Q: The target is an HTH luxR-type domain-containing protein from Paracoccaceae.

Target sequence: MTALPPNAFTAHGSMGLHVMAAMAHFGTSRLSEREAEVAQLILQGHSSKVIARMLGNSPETVKVFRKRIHTKLGLATSAELFSLFLAALCAAPHGSTDDPLIHLN

Starting binder: SEEEYYRKLEEMKEIMDEVFEGPESDVEVVYEALEKIEKKREENPGFFSYLYSQAYNVLEQELERRLQ

Predicted complex (target, then binder):
Amino acid sequence: MTALPPNAFTAHGSMGLHVMAAMAHFGTSRLSEREAEVAQLILQGHSSKVIARMLGNSPETVKVFRKRIHTKLGLATSAELFSLFLAALCAAPHGSTDDPLIHLN
Amino acid sequence: SEEEYYRKLEEMKEIMDEVFEGPESDVEVVYEALEKIEKKREENPGFFSYLYSQAYNVLEQELERRLQ
């Protein structure tokens, strides 16, 4: 489950739902299911240690997934993952429920 | 509104880009970005507050990195 930490009861209208949908699908077009899950947890602000605990993996397994994610998405740093998510949100049509990455050219 | 949604996203992206597209030795640009993001977080409760909080966390980690 990739439920967002934001309080859904305080989300404002359809804009909150679009960000939540984009987060839930982020990376699924370019990454494996497990890699996308890890990427989404990174974007939610969880450390590798916490991600490992949440997924039942070792921290070293999570580090391998982070490297794979960076390679597949063309990222040099972890900070670029958040910037990529923002760029994808900017490109995604309002109301879409797909992986926002498919809208980047 | 839809226009406002995209405008806010683009503003956030521009703030992040100012930091990560510039020289890694520039500590002041990170402090300036943190102030900008914090103000926007305070002005936008709800789901955008979540995005601003993540941007803030990324910038704090970058500041720490540049100060080392």

Every structure and every effect on binding discussed here is computed, not measured.

Is the effect of isoleucine in place of the binder's Leu9 on affinity positive, negative, or null?

A: Negative, by prediction, so the starting design remains the current lead. In helix 1, either side chain lies against target Leu89 and Cys90. Binder Gln54 gains a hydrogen bond to the backbone of target Gln44, but binder Tyr6 and Glu10 lose contact with Cys90. Isoleucine branches closer to the backbone, which may disturb the neighbouring packing.

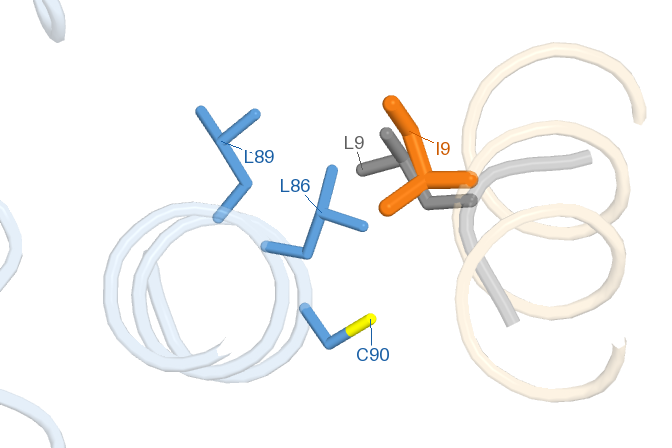
Isoleucine in place of Leu9 near target Leu86, Leu89 and Cys90, with the old side chain gray, the new one orange and target residues blue. Dashes in these pictures mark polar contacts in a single prediction; the description keeps to bonds found in a majority of the models.

Q: How does tryptophan in place of Ala55 compare with the current lead?

A: It is predicted to underperform by a wide margin. Ala55, in the binder's helix 3, rests against target Phe82, and the variant cannot be placed reliably on the target. A space that suits a methyl group probably has no room for an indole ring.

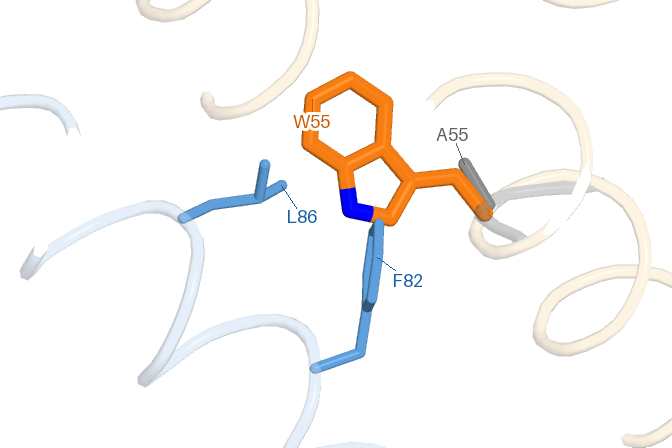
Tryptophan in place of Ala55, overlaid on the earlier design's pose, with target Phe82 and Leu86.

Q: What does leucine in place of Glu2 do to the bound state?

A: The modelled bound state is destabilised. Glu2, early in helix 1, contacts target His94. A polar side chain may suit this spot better than a hydrophobic one, but the variant's binding position is uncertain, so the cause is too.

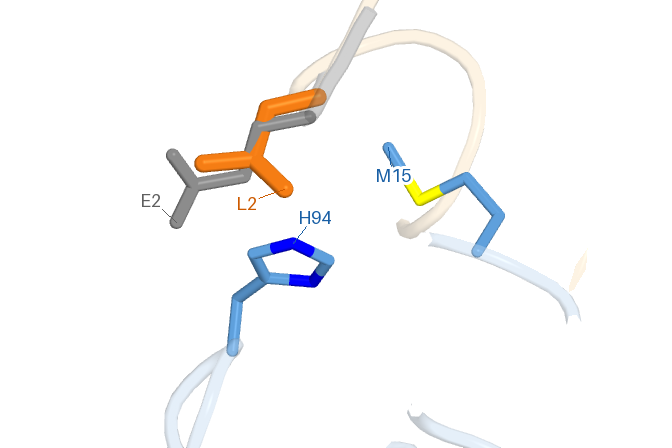
Leucine in place of Glu2, with target Met15 and His94.

Q: Is lysine in place of Glu10 harmful or helpful to the complex?

A: Neither; it is predicted to be roughly neutral. Glu10 in helix 1 leans on target Cys90. Lysine only grazes that residue, and binder Leu9 loses its contact there. Since reversing the charge matters so little, Glu10 probably supplies no important electrostatic attraction.

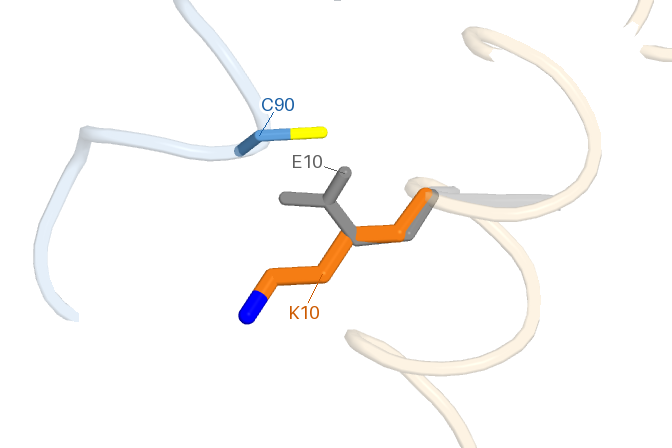
Lysine in place of Glu10, beside target Cys90.

Q: Is the variant with glutamine in place of Glu10 worse at binding?

A: No, its predicted binding is equivalent. Glutamine keeps roughly glutamate's shape without the charge, and only brushes target Cys90. Negative, positive and neutral side chains thus fare alike here, and the current lead keeps Glu10.

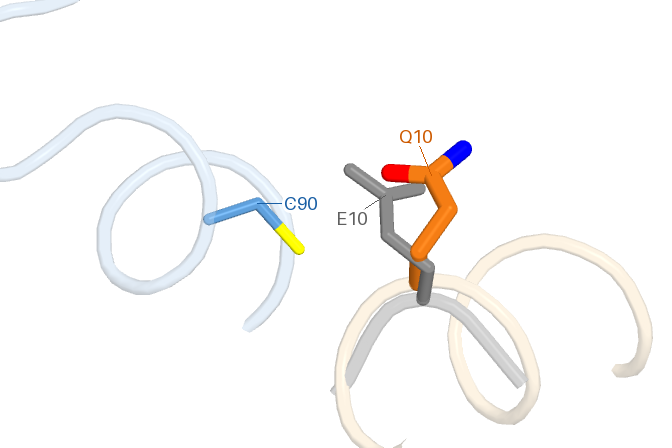
Glutamine in place of Glu10, beside target Cys90.

Q: Does aspartate in place of Ala55 have a positive, negative, or null effect on affinity?

A: The predicted effect is strongly negative, and no dependable bound arrangement emerges. Where alanine meets target Phe82, aspartate would probably bury a charge against a hydrophobic ring. Together with the tryptophan variant, this suggests that position 55 needs to be both small and nonpolar.

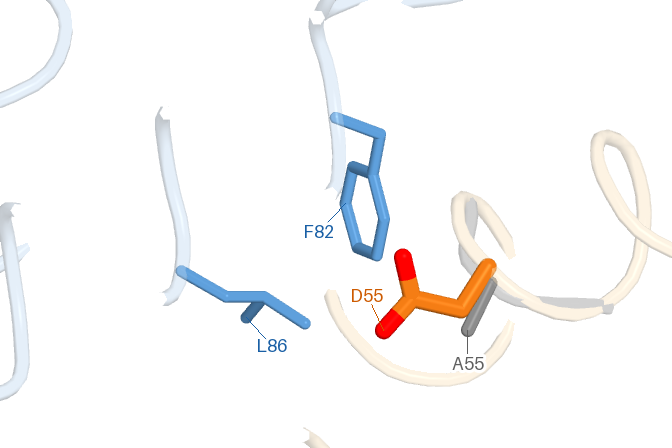
Aspartate in place of Ala55, overlaid on the earlier design's pose, with target Phe82 and Leu86.

Q: How does alanine in place of Phe20 fare against the current lead?

A: It is predicted to outperform it greatly, and becomes the current lead. Phe20 in helix 1 contacts target Ala79, whereas alanine sits against Glu80. Binder Lys13 now reaches target Ser83 and Leu86, and binder Glu2 reaches target Met15. In exchange, binder Tyr6 loses its hydrogen bonds to the backbone of target Ala92 and His94, and binder Glu10 leaves target Cys90. The bulky ring may have kept the helix from settling along the target.

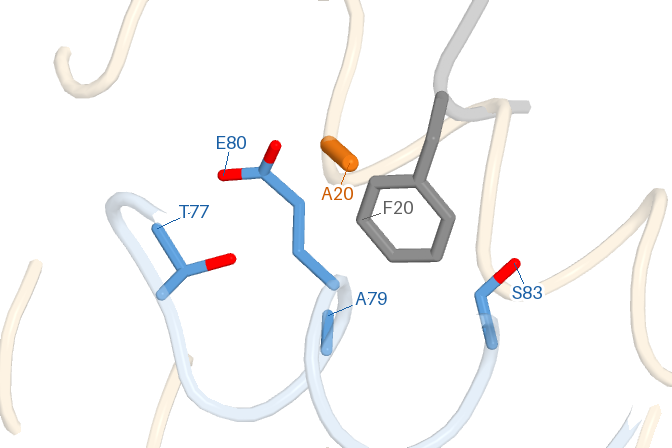
Alanine in place of Phe20, with target Thr77, Ala79, Glu80 and Ser83.

Q: How would you characterise the impact of phenylalanine in place of Gln54 on the bound state?

A: The modelled bound state is stabilised, and this variant, which retains Ala20, becomes the current lead. Gln54 in helix 3 contacts target Gln44 and Phe82. Phenylalanine keeps those neighbours and adds target Leu4, Phe9 and Met23, while binder Tyr5 picks up target His18. An aromatic ring plausibly fills this largely hydrophobic pocket better than a polar amide does.

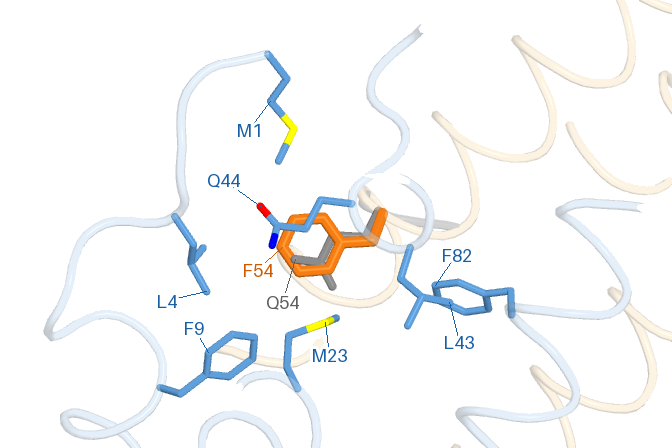
Phenylalanine in place of Gln54, with target Leu4, Phe9, Met23, Gln44 and Phe82.

Q: Does asparagine in place of Gln61 harm or help the complex?

A: Neither, according to the prediction, so Gln61 stays. In helix 3, glutamine lies against target Ser47, while the shorter asparagine hydrogen-bonds to the backbone of target Gly45. One contact with this loop seems about as useful as the other.

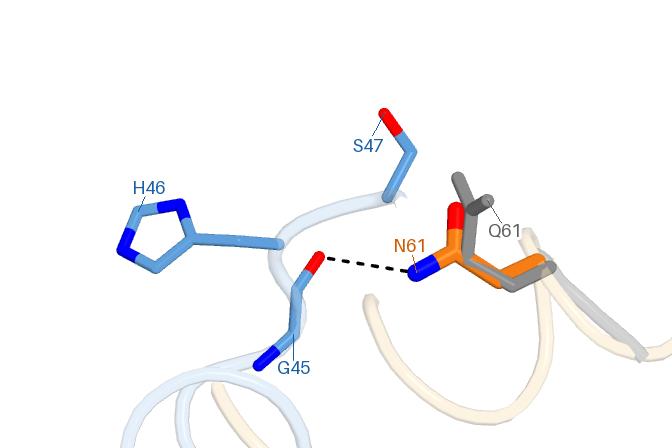
Asparagine in place of Gln61, with target Gly45, His46 and Ser47.

Q: Does the variant with tyrosine in place of Phe54 bind worse than the current lead?

A: No, it is expected to bind about equally, and Phe54 is kept. Tyrosine still meets target Met23, Gln44 and Phe82 but loses Leu4 and Phe9, while binder Ala20 gains target Ala79. The shared aromatic ring may be what counts, with no net benefit from the hydroxyl.

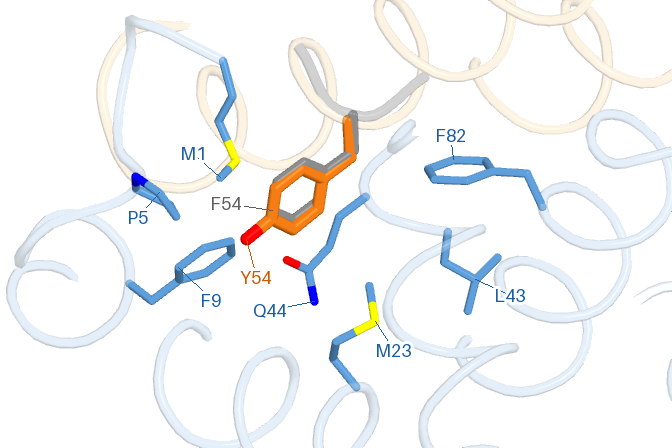
Tyrosine in place of Phe54, with target Phe9, Met23, Gln44 and Phe82.

Q: Is the effect of phenylalanine in place of Arg65 on affinity positive, negative, or null?

A: Null, as computed. Arg65, late in helix 3, only skims target Thr77, and phenylalanine finds no lasting partner. Binder Tyr5 also loses target His18. A hydrophobic ring presumably offers little where it has no surface to cover.

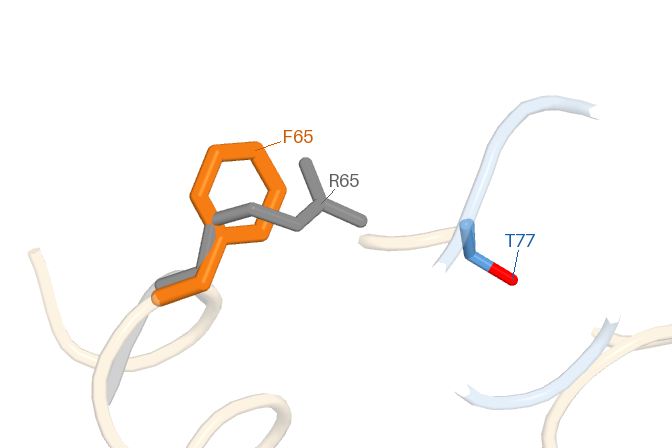
Phenylalanine in place of Arg65, with target Thr77.

Q: How does phenylalanine in place of Asp17 compare with the current lead?

A: It is predicted to fall far short. Asp17 in helix 1 hydrogen-bonds to target Ser83. Phenylalanine cannot make that bond and hardly reaches the serine, and binder Tyr5 loses target His18. That last contact also disappears in the neutral Arg65 variant, so the missing hydrogen bond or the added bulk is the likelier cause.

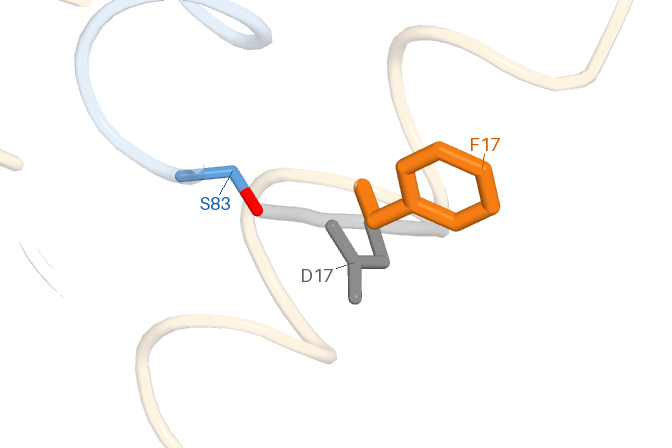
Phenylalanine in place of Asp17, with target Ser83.

Q: What does alanine in place of Tyr6 do to the bound state?

A: The modelled bound state is about as stable as before, and Tyr6 stays. This helix 1 residue rests on target Cys90, which alanine scarcely reaches. Binder Lys13 gains a hydrogen bond to target Ser83, while binder Tyr5 loses target His18. The ring at position 6 appears dispensable in the current lead.

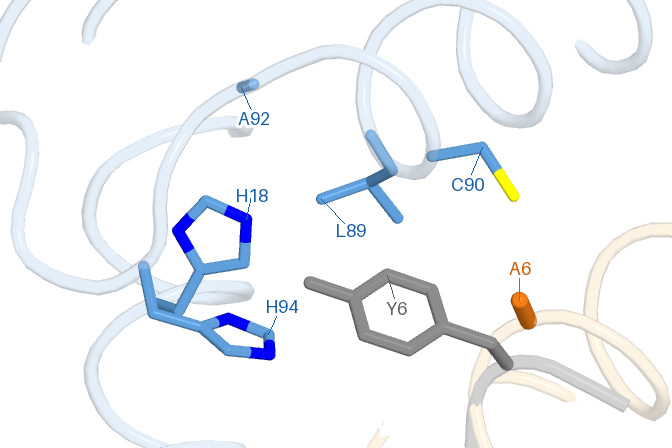
Alanine in place of Tyr6, with target His18, Leu89, Cys90, Ala92 and His94.

Q: Is glutamate in place of Ala20 harmful or helpful to the complex?

A: Neither; the prediction is roughly neutral, so Ala20 remains. Alanine contacts target Glu80, and glutamate extends to Thr77 and Ala79 as well, hydrogen-bonding to Thr77. However, it brings its negative charge close to that of Glu80. Binder Tyr5 and Tyr50 also lose target His18 and Ala8 respectively, and binder Phe47 loses its backbone hydrogen bond to target His12. Gains and costs may cancel. The position evidently accepts more than a methyl group, so phenylalanine's drawback may be its rigid bulk.

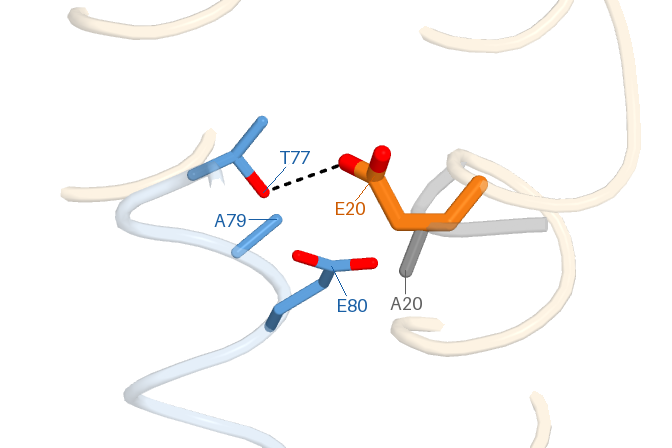
Glutamate in place of Ala20, with target Thr77, Ala79 and Glu80.

Q: Is the variant with methionine in place of Arg65 worse at binding?

A: No, its computed binding is equivalent. Arginine's faint contact with target Thr77 goes, and methionine makes no consistent one of its own. Binder Lys13 gains a hydrogen bond to target Ser83, and binder Tyr5 loses target His18. As with phenylalanine, the result suggests that position 65 is peripheral.

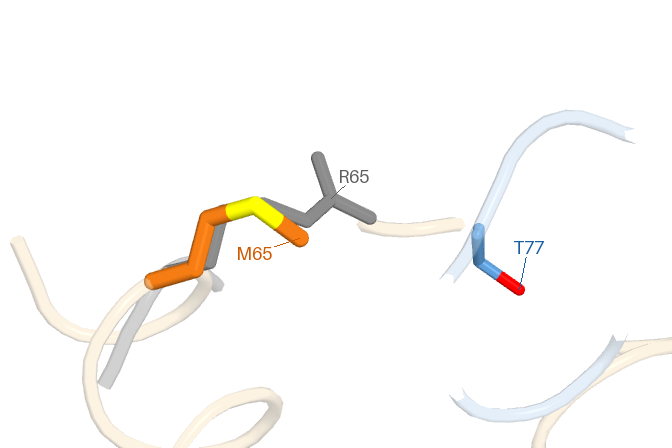
Methionine in place of Arg65, with target Thr77.

Q: Does tyrosine in place of Phe47 have a positive, negative, or null effect on affinity?

A: The predicted effect is null. Phe47 in helix 3 nestles among target Phe9, His12, Met15 and Gly16, with a backbone hydrogen bond to His12. Tyrosine keeps Met15 and Gly16 and adds Val19, but gives up Phe9 and His12. Binder Ala20 also gains target Ala79. This patch seems to accommodate either ring.

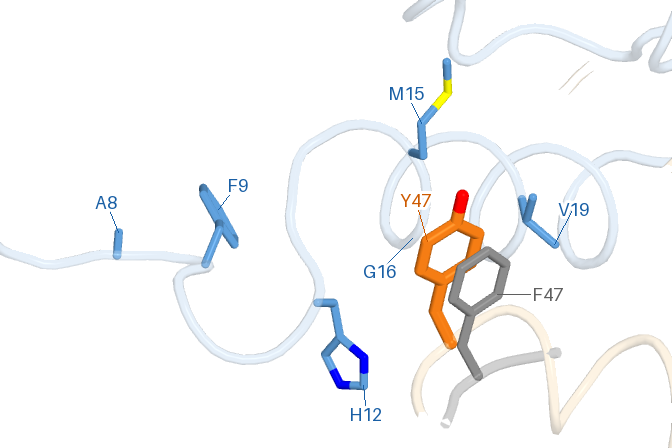
Tyrosine in place of Phe47, with target Phe9, His12, Met15, Gly16 and Val19.

Q: How does aspartate in place of Ser1 fare against the current lead?

A: It probably matches it. The binder's first residue lies outside the helix, and either side chain makes only glancing contact with target Met15. The added charge appears to find no partner.

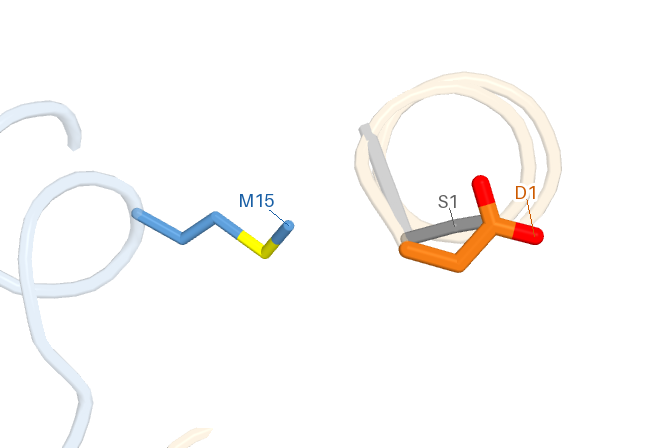
Aspartate in place of Ser1, with target Met15.

Q: How would you characterise the impact of glutamine in place of Asn57 on the bound state?

A: Its predicted stability is essentially unaltered. Both amides sit against target Gly45 from helix 3, and binder Ala20 gains target Ala79. The extra methylene brings position 57 no new partner, which may explain the tie.

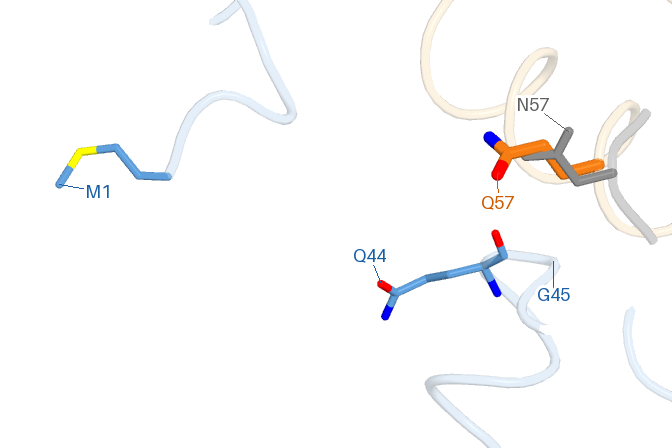
Glutamine in place of Asn57, with target Met1, Gln44 and Gly45.

Q: Does lysine in place of Glu2 harm or help the complex?

A: Neither, by prediction. Glu2 contacts target Met15 and His94 in the current lead, and lysine keeps only His94. Binder Tyr5 loses target His18 and binder Tyr50 loses target Ala8 and Phe9, while binder Ala20 gains target Ala79. Polarity may matter more here than the sign of the charge, although the unfavourable leucine mutation belongs to the starting design.

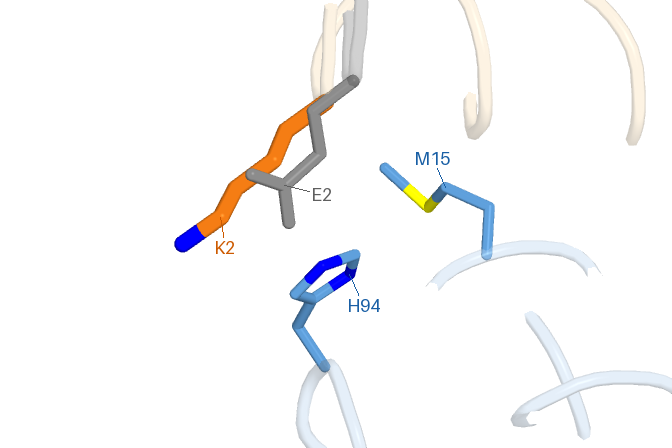
Lysine in place of Glu2, with target Met15 and His94.

Q: Which design comes out best overall?

A: The one with alanine in place of Phe20 and phenylalanine in place of Gln54, with no other mutation carried forward. It is predicted to bind far better than the starting design, and its interface is modelled with confidence.

Final binder: SEEEYYRKLEEMKEIMDEVAEGPESDVEVVYEALEKIEKKREENPGFFSYLYSFAYNVLEQELERRLQ

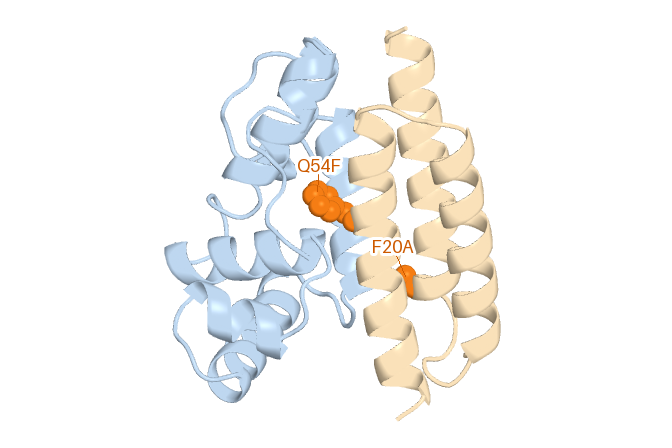
The whole final complex, with the target pale blue, the binder pale orange and the side chains of binder Ala20 and Phe54 as orange spheres.

Q: What does this target want from a binder?

A: The predictions favour a largely hydrophobic face built from helices 1 and 3. Binder Met12, Met16, Phe54, Ala55 and Val58 gather around target Phe82, although positions 12, 16 and 58 are not probed by mutation. An aromatic ring is favoured at 54, reaching toward target Met23, and phenylalanine and tyrosine serve about equally both there and at 47. Position 55 appears to need a small nonpolar residue, and position 9 prefers leucine to isoleucine against target Leu89 and Cys90.

Around that core, the predictions favour aspartate at 17, hydrogen-bonded to target Ser83, alanine or glutamate at 20, and probably a polar residue at 2. Positions 1, 6, 10, 57, 61 and 65 tolerate the mutations tried but gain nothing from them.

The largest predicted penalties come with a bulky ring at 17, 20 or 55, or aspartate at 55. Added hydrophobic bulk seems to pay only where the target has a pocket to receive it.